# Tuning a minibinder against a Streptomyces IrrE-like protein

A lone tryptophan sits near the end of the target chain, in a mostly helical site where nonpolar side chains lie among charged ones. The target is an IrrE N-terminal-like domain-containing protein from Streptomyces, and its designed partner is a 68-residue minibinder. Every structure and every effect on binding here is a computed estimate, presumably reasonable but not measured.

Target sequence: MNAYDPEAEIDAIGVPICYLPLRDSLAAWDAERRKVYCSEGLGPIHKRCALAHELAHIALGDHRCAYGGTTNVATFAQERTAELWAARRLISVVELAIAYDSGLPDSILARQLGVTPRIYRARLIAEKEDEQRWLGP

Starting binder: MLIRRENRFSRPVRVGDKDVVFVRDRGDYWRFGIELDKGQRTFTAEELAELRRAAEEFRREVREARRR

A model of the two together, with the target as the first chain:
């Protein structure tokens, strides 16, 4: 059971992860310093989801442009896009289909998939969006 | 072999010693689906990777079969 590991992916792209007590978030992406911050003491599921979310910000370019960038406070739309992106990476389409076929409650399925219920529900939304794009009218 | 019935496509797929059926149909929530034998819901990482590749092929085939 090789679960997707966002911590390893962040490390592979050369971005350091700093673990410290965070007051208002589980993790954060600092584009200026090119660092991820992650709260100490997160359980494995919450850590996995939080780091995937920050990786989404990195991948989506939610960091400042070179010399002309602003400190990006992610907008509501950017956070939604990042959450859908992270959900797609945390749960493959095949894993989702297998889970959904079982008919079990969302909270049980989320635990089996190693994600929070919020991420599981985000993955369902992402799948609906992806299927609408693929099939079109 | 891709099977089409009005608004439903299906394709049996063998992975390892397991048989599954990929399905695609209509509803308020359009998605790729898999029908499984009750005793065959566990897959290795390699089997999951093979299923992902086969699922991409299936979705492409469905798209082509629906082209205008």
């Amino acid at each position: 059971m090789n679960a997707y590991d966002p911590e390893a992916e962040i490390d592979a792209i050369g971005v350091p992860i700093c673990y410290l007590p965070l007051r208002d978030s589980l993790a954060a992406w600092d584009a200026e310093r090119r660092k991820v911050y992650c709260s100490e003491g997160l359980g494995p599921i919450h850590k996995r989801c939080a780091l995937a979310h920050e990786l989404a910000h990195i991948a989506l370019g939610d960091h400042r442009c070179a010399y002309g960038g602003t400190t990006n406070v992610a907008t509501f739309a950017q956070e939604r896009t990042a959450e859908l992106w992270a959900a797609r990476r945390l749960i493959s389409v095949v894993e989702l289909a297998i889970a959904y076929d079982s008919g079990l409650p969302d909270s049980i399925l989320a635990r089996q998939l190693g994600v929070t219920p919020r991420i599981y529900r985000a993955r369902l939304i992402a799948e609906k969006e992806d299927e609408q794009r693929w099939l079109g009218p | 072999m891709l099977i089409r019935r009005e608004n439903r496509f299906s394709r049996p797929v063998r992975v390892g010693d397991k048989d599954v059926v990929f399905v695609r149909d209509r509803g308020d929530y359009w998605r790729f689906g898999i029908e499984l034998d009750k005793g065959q819901r566990t897959f290795t990482a390699e089997e999951l990777a093979e299923l992902r590749r086969a699922a991409e092929e299936f979705r492409r085939e469905v798209r082509e079969a629906r082209r205008r």

Each mutant carries one new mutation in the binder and is compared with the incumbent, the best design so far.

## 1. F32L

Q: Is binding predicted to be tighter or looser after F32L?

A: Much looser. On the binder's fourth strand, F32 rests against target V93, V94 and A97 and makes a backbone hydrogen bond to target E131. With leucine, the binder cannot be placed reliably. Leucine is also nonpolar, so the ring's size and flat shape probably matter.

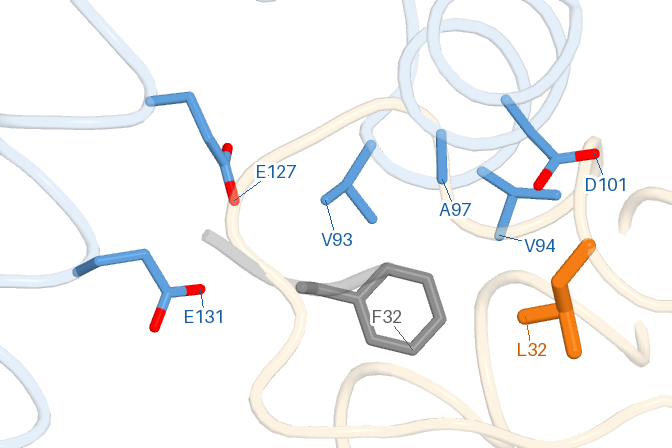
F32L laid onto the incumbent's pose, with the old side chain gray, the new one orange, and target residues, including V93, V94 and A97, blue. Here and below, any dashes link polar atoms that lie close in one sampled model; the text follows the consensus of the predictions, so the two can differ.

## 2. D28P

Q: Is the target expected to be bound less tightly after D28P?

A: No, about equally tightly. Neither aspartate nor proline makes a lasting contact with the target from this binder loop, which seems to tolerate a lost charge and a stiffer backbone. The incumbent keeps D28.

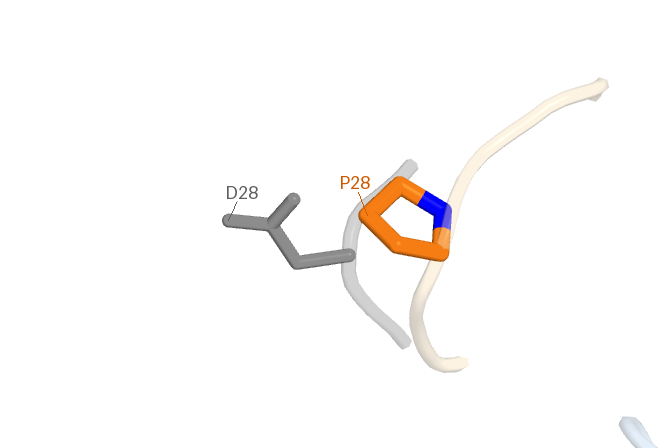
D28P, with the old binder laid onto the new pose and no target residue close enough to draw.

## 3. L51F

Q: Does L51F make the modelled binder less effective at binding the target?

A: Yes, far less effective. L51 reaches from the binder's helix to target V94, and the mutant has no dependable docking position. A rigid ring may not fit the space that leucine fills.

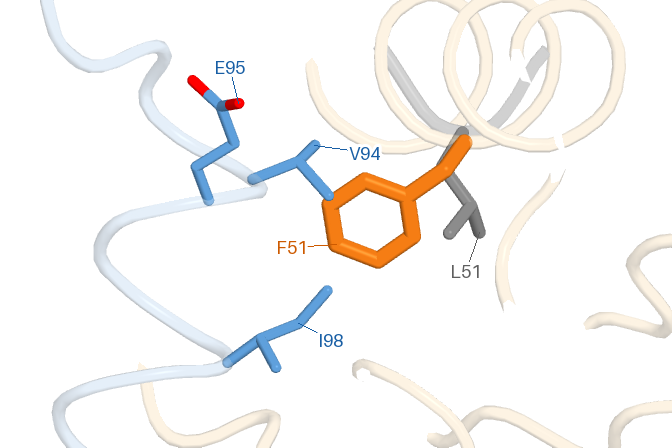
L51F laid onto the incumbent's pose, beside target V94, E95 and I98.

## 4. A55L

Q: Tighter or looser predicted binding after A55L?

A: Looser. A55, a turn further along the binder's helix, only grazes target V94. With leucine, the arrangement of the complex becomes uncertain. A light contact need not signal spare room, and the larger side chain probably crowds this spot.

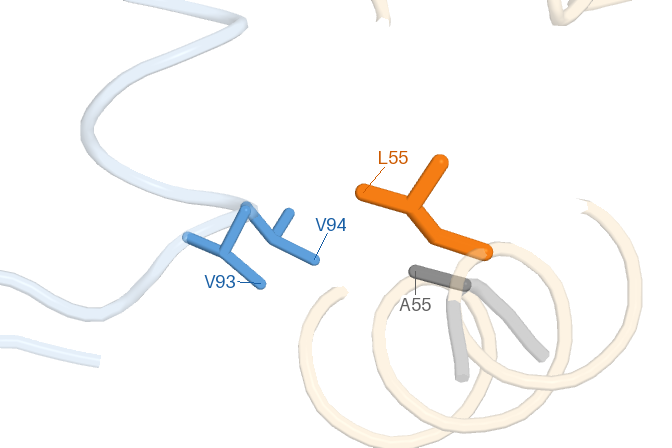
A55L beside target V93 and V94.

## 5. R52N

Q: Should we expect the target to be held less tightly after R52N?

A: No, more tightly, by the prediction. R52, on the binder's helix, simply leans on target V94. Asparagine keeps that contact and adds hydrogen bonds to target S92 and the backbone of V94. Its short amide seems suited to the start of a target helix, where backbone groups often lack partners.

Elsewhere, binder L48 gains contact with target E95, while binder R41 stops nestling against target D101. This mutant becomes the incumbent.

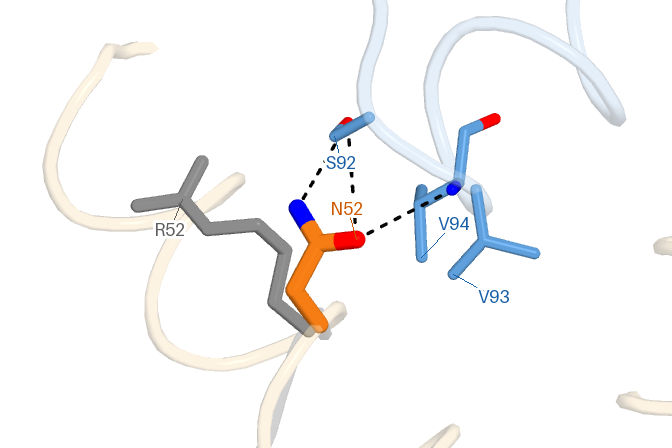
R52N beside target S92, V93 and V94.

## 6. R59K

Q: Is R59K predicted to render the binder less effective?

A: No, about equally effective. In the incumbent, helix residue R59 forms a salt bridge with target E127 and lies against target W134. Lysine gives up the tryptophan contact but pairs with both E127 and E131. Either positive side chain appears to suit this acidic patch, and R59 stays.

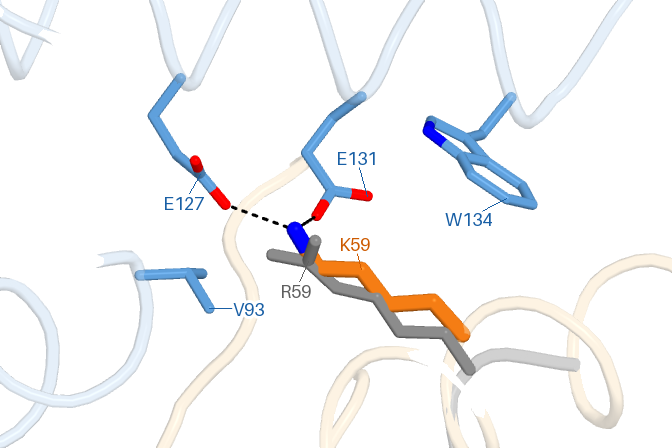
R59K among target V93, E127, E131 and W134.

## 7. I34Y

Q: Does computed binding get tighter or looser with I34Y?

A: Far looser. From the binder's fourth strand, I34 sits against target A97 and I98. Tyrosine leaves the binder without a convincing placement, presumably because its long ring and polar tip fit poorly against this compact, nonpolar patch.

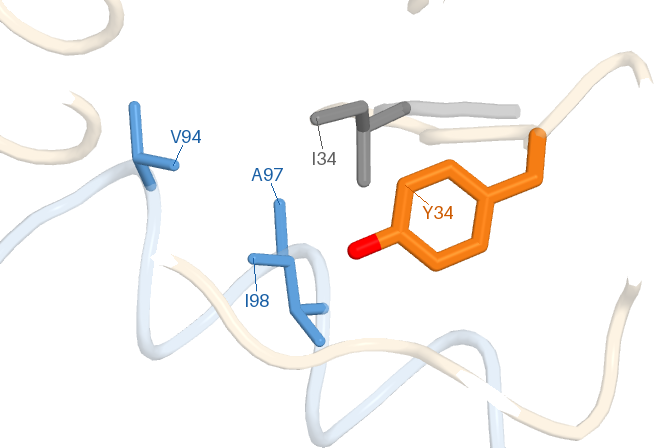
I34Y laid onto the incumbent's pose, beside target V94, A97 and I98.

## 8. N52Q

Q: Will the modelled target be bound less tightly after N52Q?

A: Yes, less tightly. Binder N52's hydrogen bonds to target S92 and the V94 backbone disappear, and glutamine merely brushes S92, V93 and V94. The amide is the same, so one extra methylene probably puts it out of position.

Other contacts shift too. Binder I34 trades target I98 for V94, binder L48 loses target E95, and binder R41 and V62 settle against target D101 and W134, respectively.

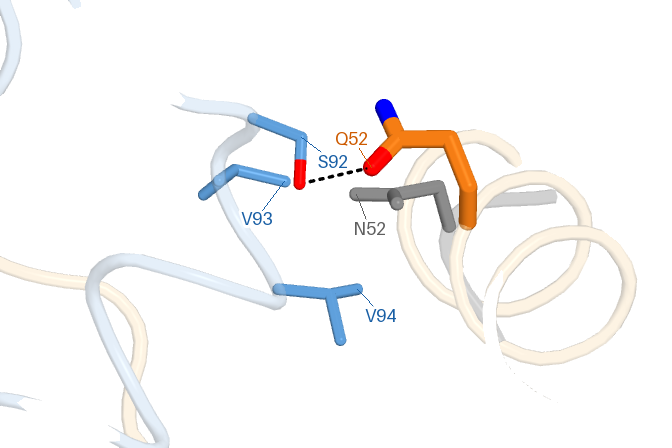
N52Q beside target S92, V93 and V94.

## 9. N52S

Q: Does N52S leave the binder less effective in the prediction?

A: Yes, less effective. Serine only skims target S92 and V94, with neither asparagine's hydrogen bonds nor its close fit. It is probably too short. Together with glutamine, it suggests that this position needs a particular reach as well as polarity.

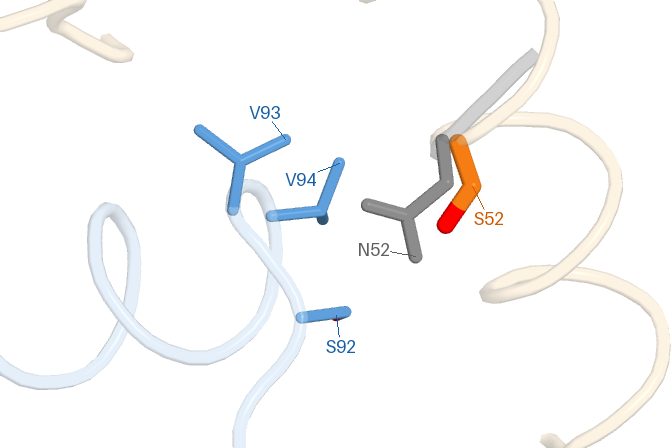
N52S beside target S92, V93 and V94.

## 10. R60Y

Q: Is tighter or looser binding expected after R60Y?

A: Much tighter. Yet neither arginine nor tyrosine keeps a consistent contact with the target from this position on the binder's helix, and binder R59 loses its salt bridge with target E127. The contacts do not explain the gain. The mutant becomes the incumbent, carrying both R52N and R60Y.

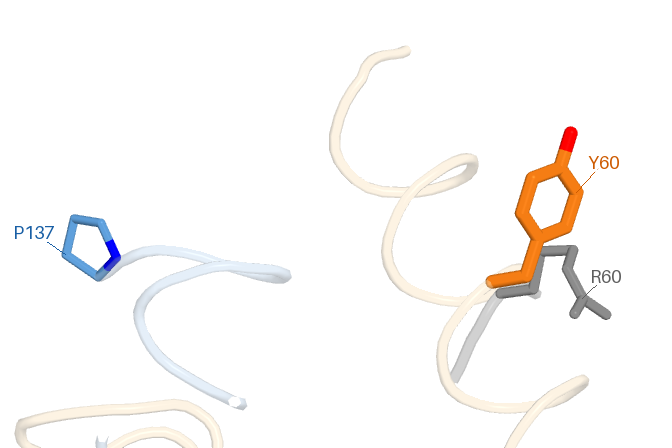
R60Y with target P137.

## 11. R66F

Q: Is the target predicted to be bound less tightly after R66F?

A: Yes, less tightly. Near the end of the binder's helix, R66 hydrogen-bonds to the backbone of target L135 and P137. Phenylalanine has no side-chain donor and finds no stable contact, which likely accounts for the decline.

Meanwhile, binder R59 leaves target W134 for V93 and a salt bridge with E127, and binder A45 meets target N2. These contacts apparently fail to compensate.

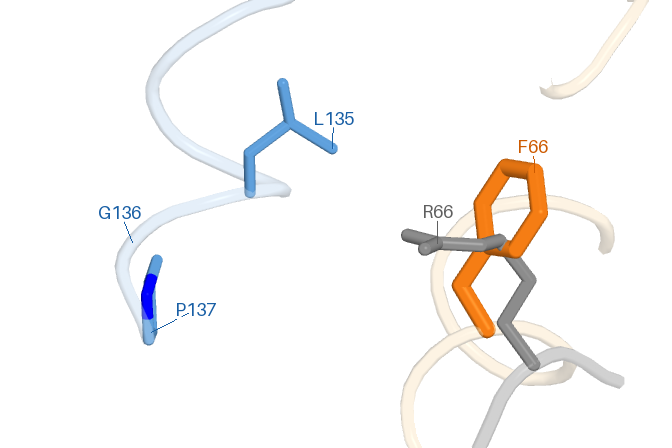
R66F beside target L135, G136 and P137.

## 12. L51N

Q: Does L51N make the binder less effective, as modelled?

A: Yes, far less effective. Where binder L51 rests on target V94, asparagine yields no well-defined complex. It is close to leucine in size but polar, whereas the earlier phenylalanine is nonpolar but bulkier. Both shape and hydrophobicity seem to count here.

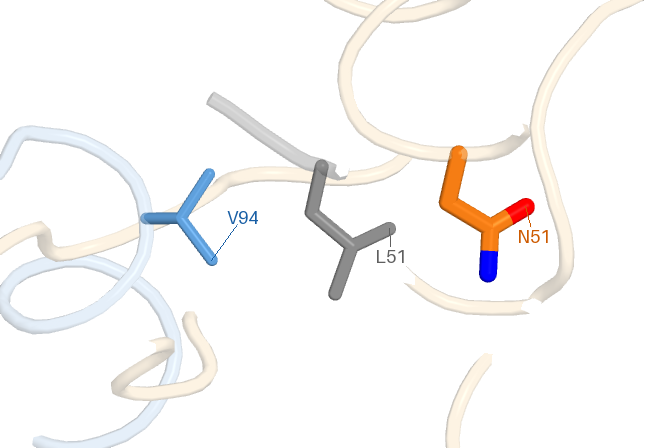
L51N laid onto the incumbent's pose, beside target V94.

## 13. I34V

Q: Tighter or looser computed binding after I34V?

A: Neither, really. In this incumbent, binder I34 contacts target V94 and A97, while valine contacts A97 and I98. Unlike tyrosine, both are compact, beta-branched residues, and either seems able to cover the patch. I34 stays.

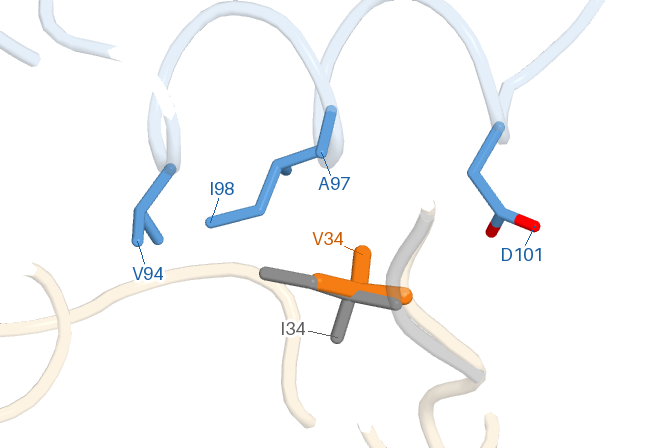
I34V among target V94, A97, I98 and D101.

## 14. E35R

Q: Is a looser hold on the target expected after E35R?

A: No, about the same hold. E35, on the binder's fourth strand, has no regular partner on the target. Arginine forms a salt bridge with target D101, while binder F32 loses touch with target V94. The changes may cancel, or the bridge may be worth little where water competes. The incumbent keeps E35.

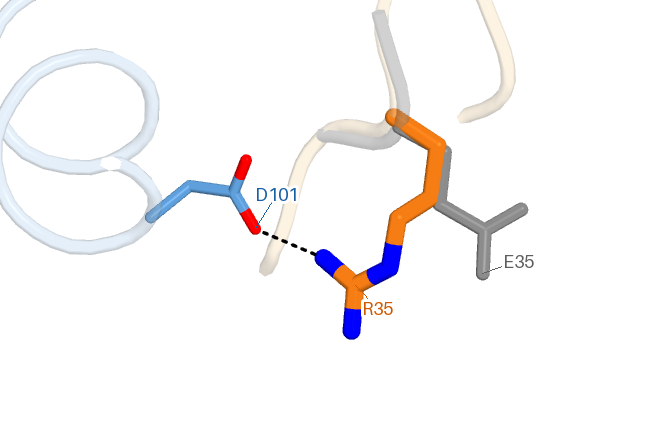
E35R beside target D101.

## 15. L48F

Q: Is the binder predicted to be less effective with L48F?

A: Yes, much less effective. From the binder's helix, L48 makes only glancing contact with target V94, E95 and I98, and phenylalanine presses against them all. The contacts alone do not explain the loss, though the ring might strain the surrounding fit.

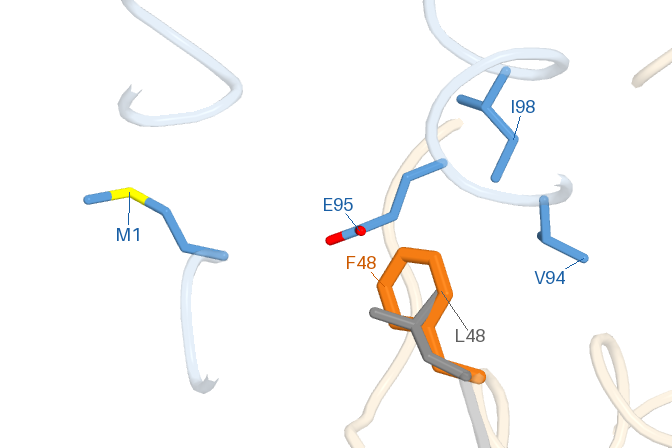
L48F among target M1, V94, E95 and I98.

## 16. L48N

Q: Does modelled binding come out tighter or looser after L48N?

A: Much looser. Asparagine gives up leucine's light contacts with target V94, E95 and I98 and just grazes target M1. Binder W30 also moves from target L135 to Y100 and L124, hinting at a wider rearrangement. With phenylalanine also faring badly, position 48 seems to need a medium-sized nonpolar residue.

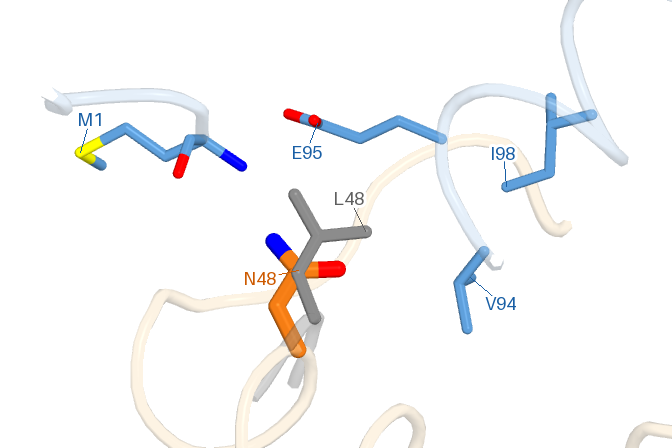
L48N among target M1, V94, E95 and I98.

## 17. R63K

Q: Would R63K be expected to render the binder less effective?

A: No, about equally effective. On the binder's helix, R63 lies along target W134 and L135, and lysine retains only L135. Its long, flexible side chain seems an adequate substitute, but the incumbent keeps R63.

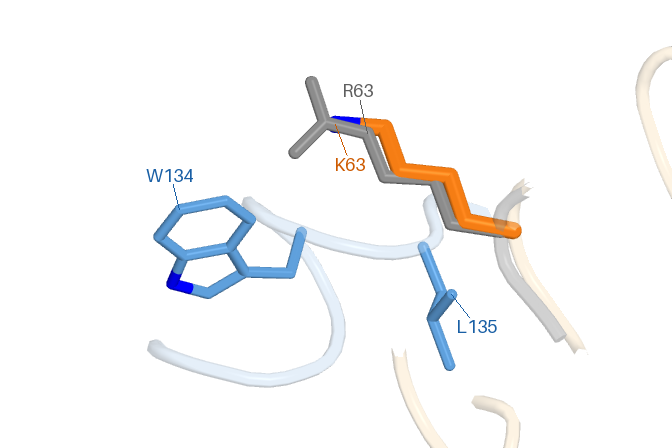
R63K beside target W134 and L135.

## What the target wants

The best design carries R52N and R60Y and is predicted to bind far better than the start, with a confidently modelled interface.

Final binder: MLIRRENRFSRPVRVGDKDVVFVRDRGDYWRFGIELDKGQRTFTAEELAELNRAAEEFRYEVREARRR

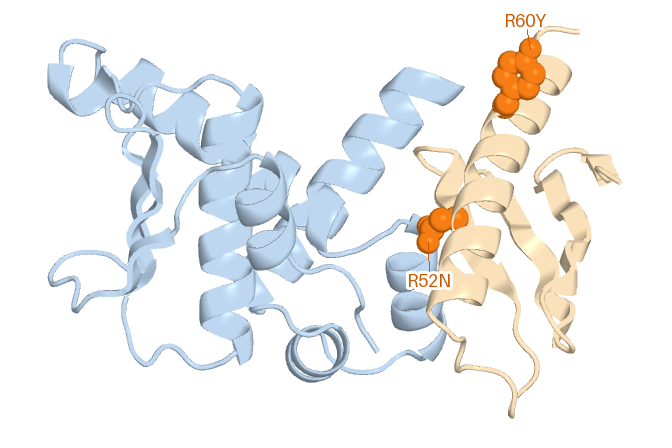
The final complex, with the target pale blue, the binder pale orange, and the side chains from R52N and R60Y as orange spheres.

The predictions favor a closely fitted nonpolar cover over target V93, V94, A97 and I98. On the binder, that means phenylalanine at 32, isoleucine or valine at 34, leucines at 48 and 51, and a small residue at 55. Binder L36 and F43 also meet target I98, though neither is varied here.

Around this patch, they favor asparagine at binder position 52, to reach target S92 and the V94 backbone, and arginine at 66, to reach the backbone of the target's tail. Arginine or lysine serves at binder position 59, near target E127 and E131, and at 63, beside target L135. Tyrosine is strongly preferred to arginine at binder position 60, for reasons the contacts leave open.

The predictions argue against extra bulk at binder positions 34, 48, 51 and 55, a polar replacement for L48 or L51, a smaller residue at 32, and giving up the hydrogen bonds of N52 or R66.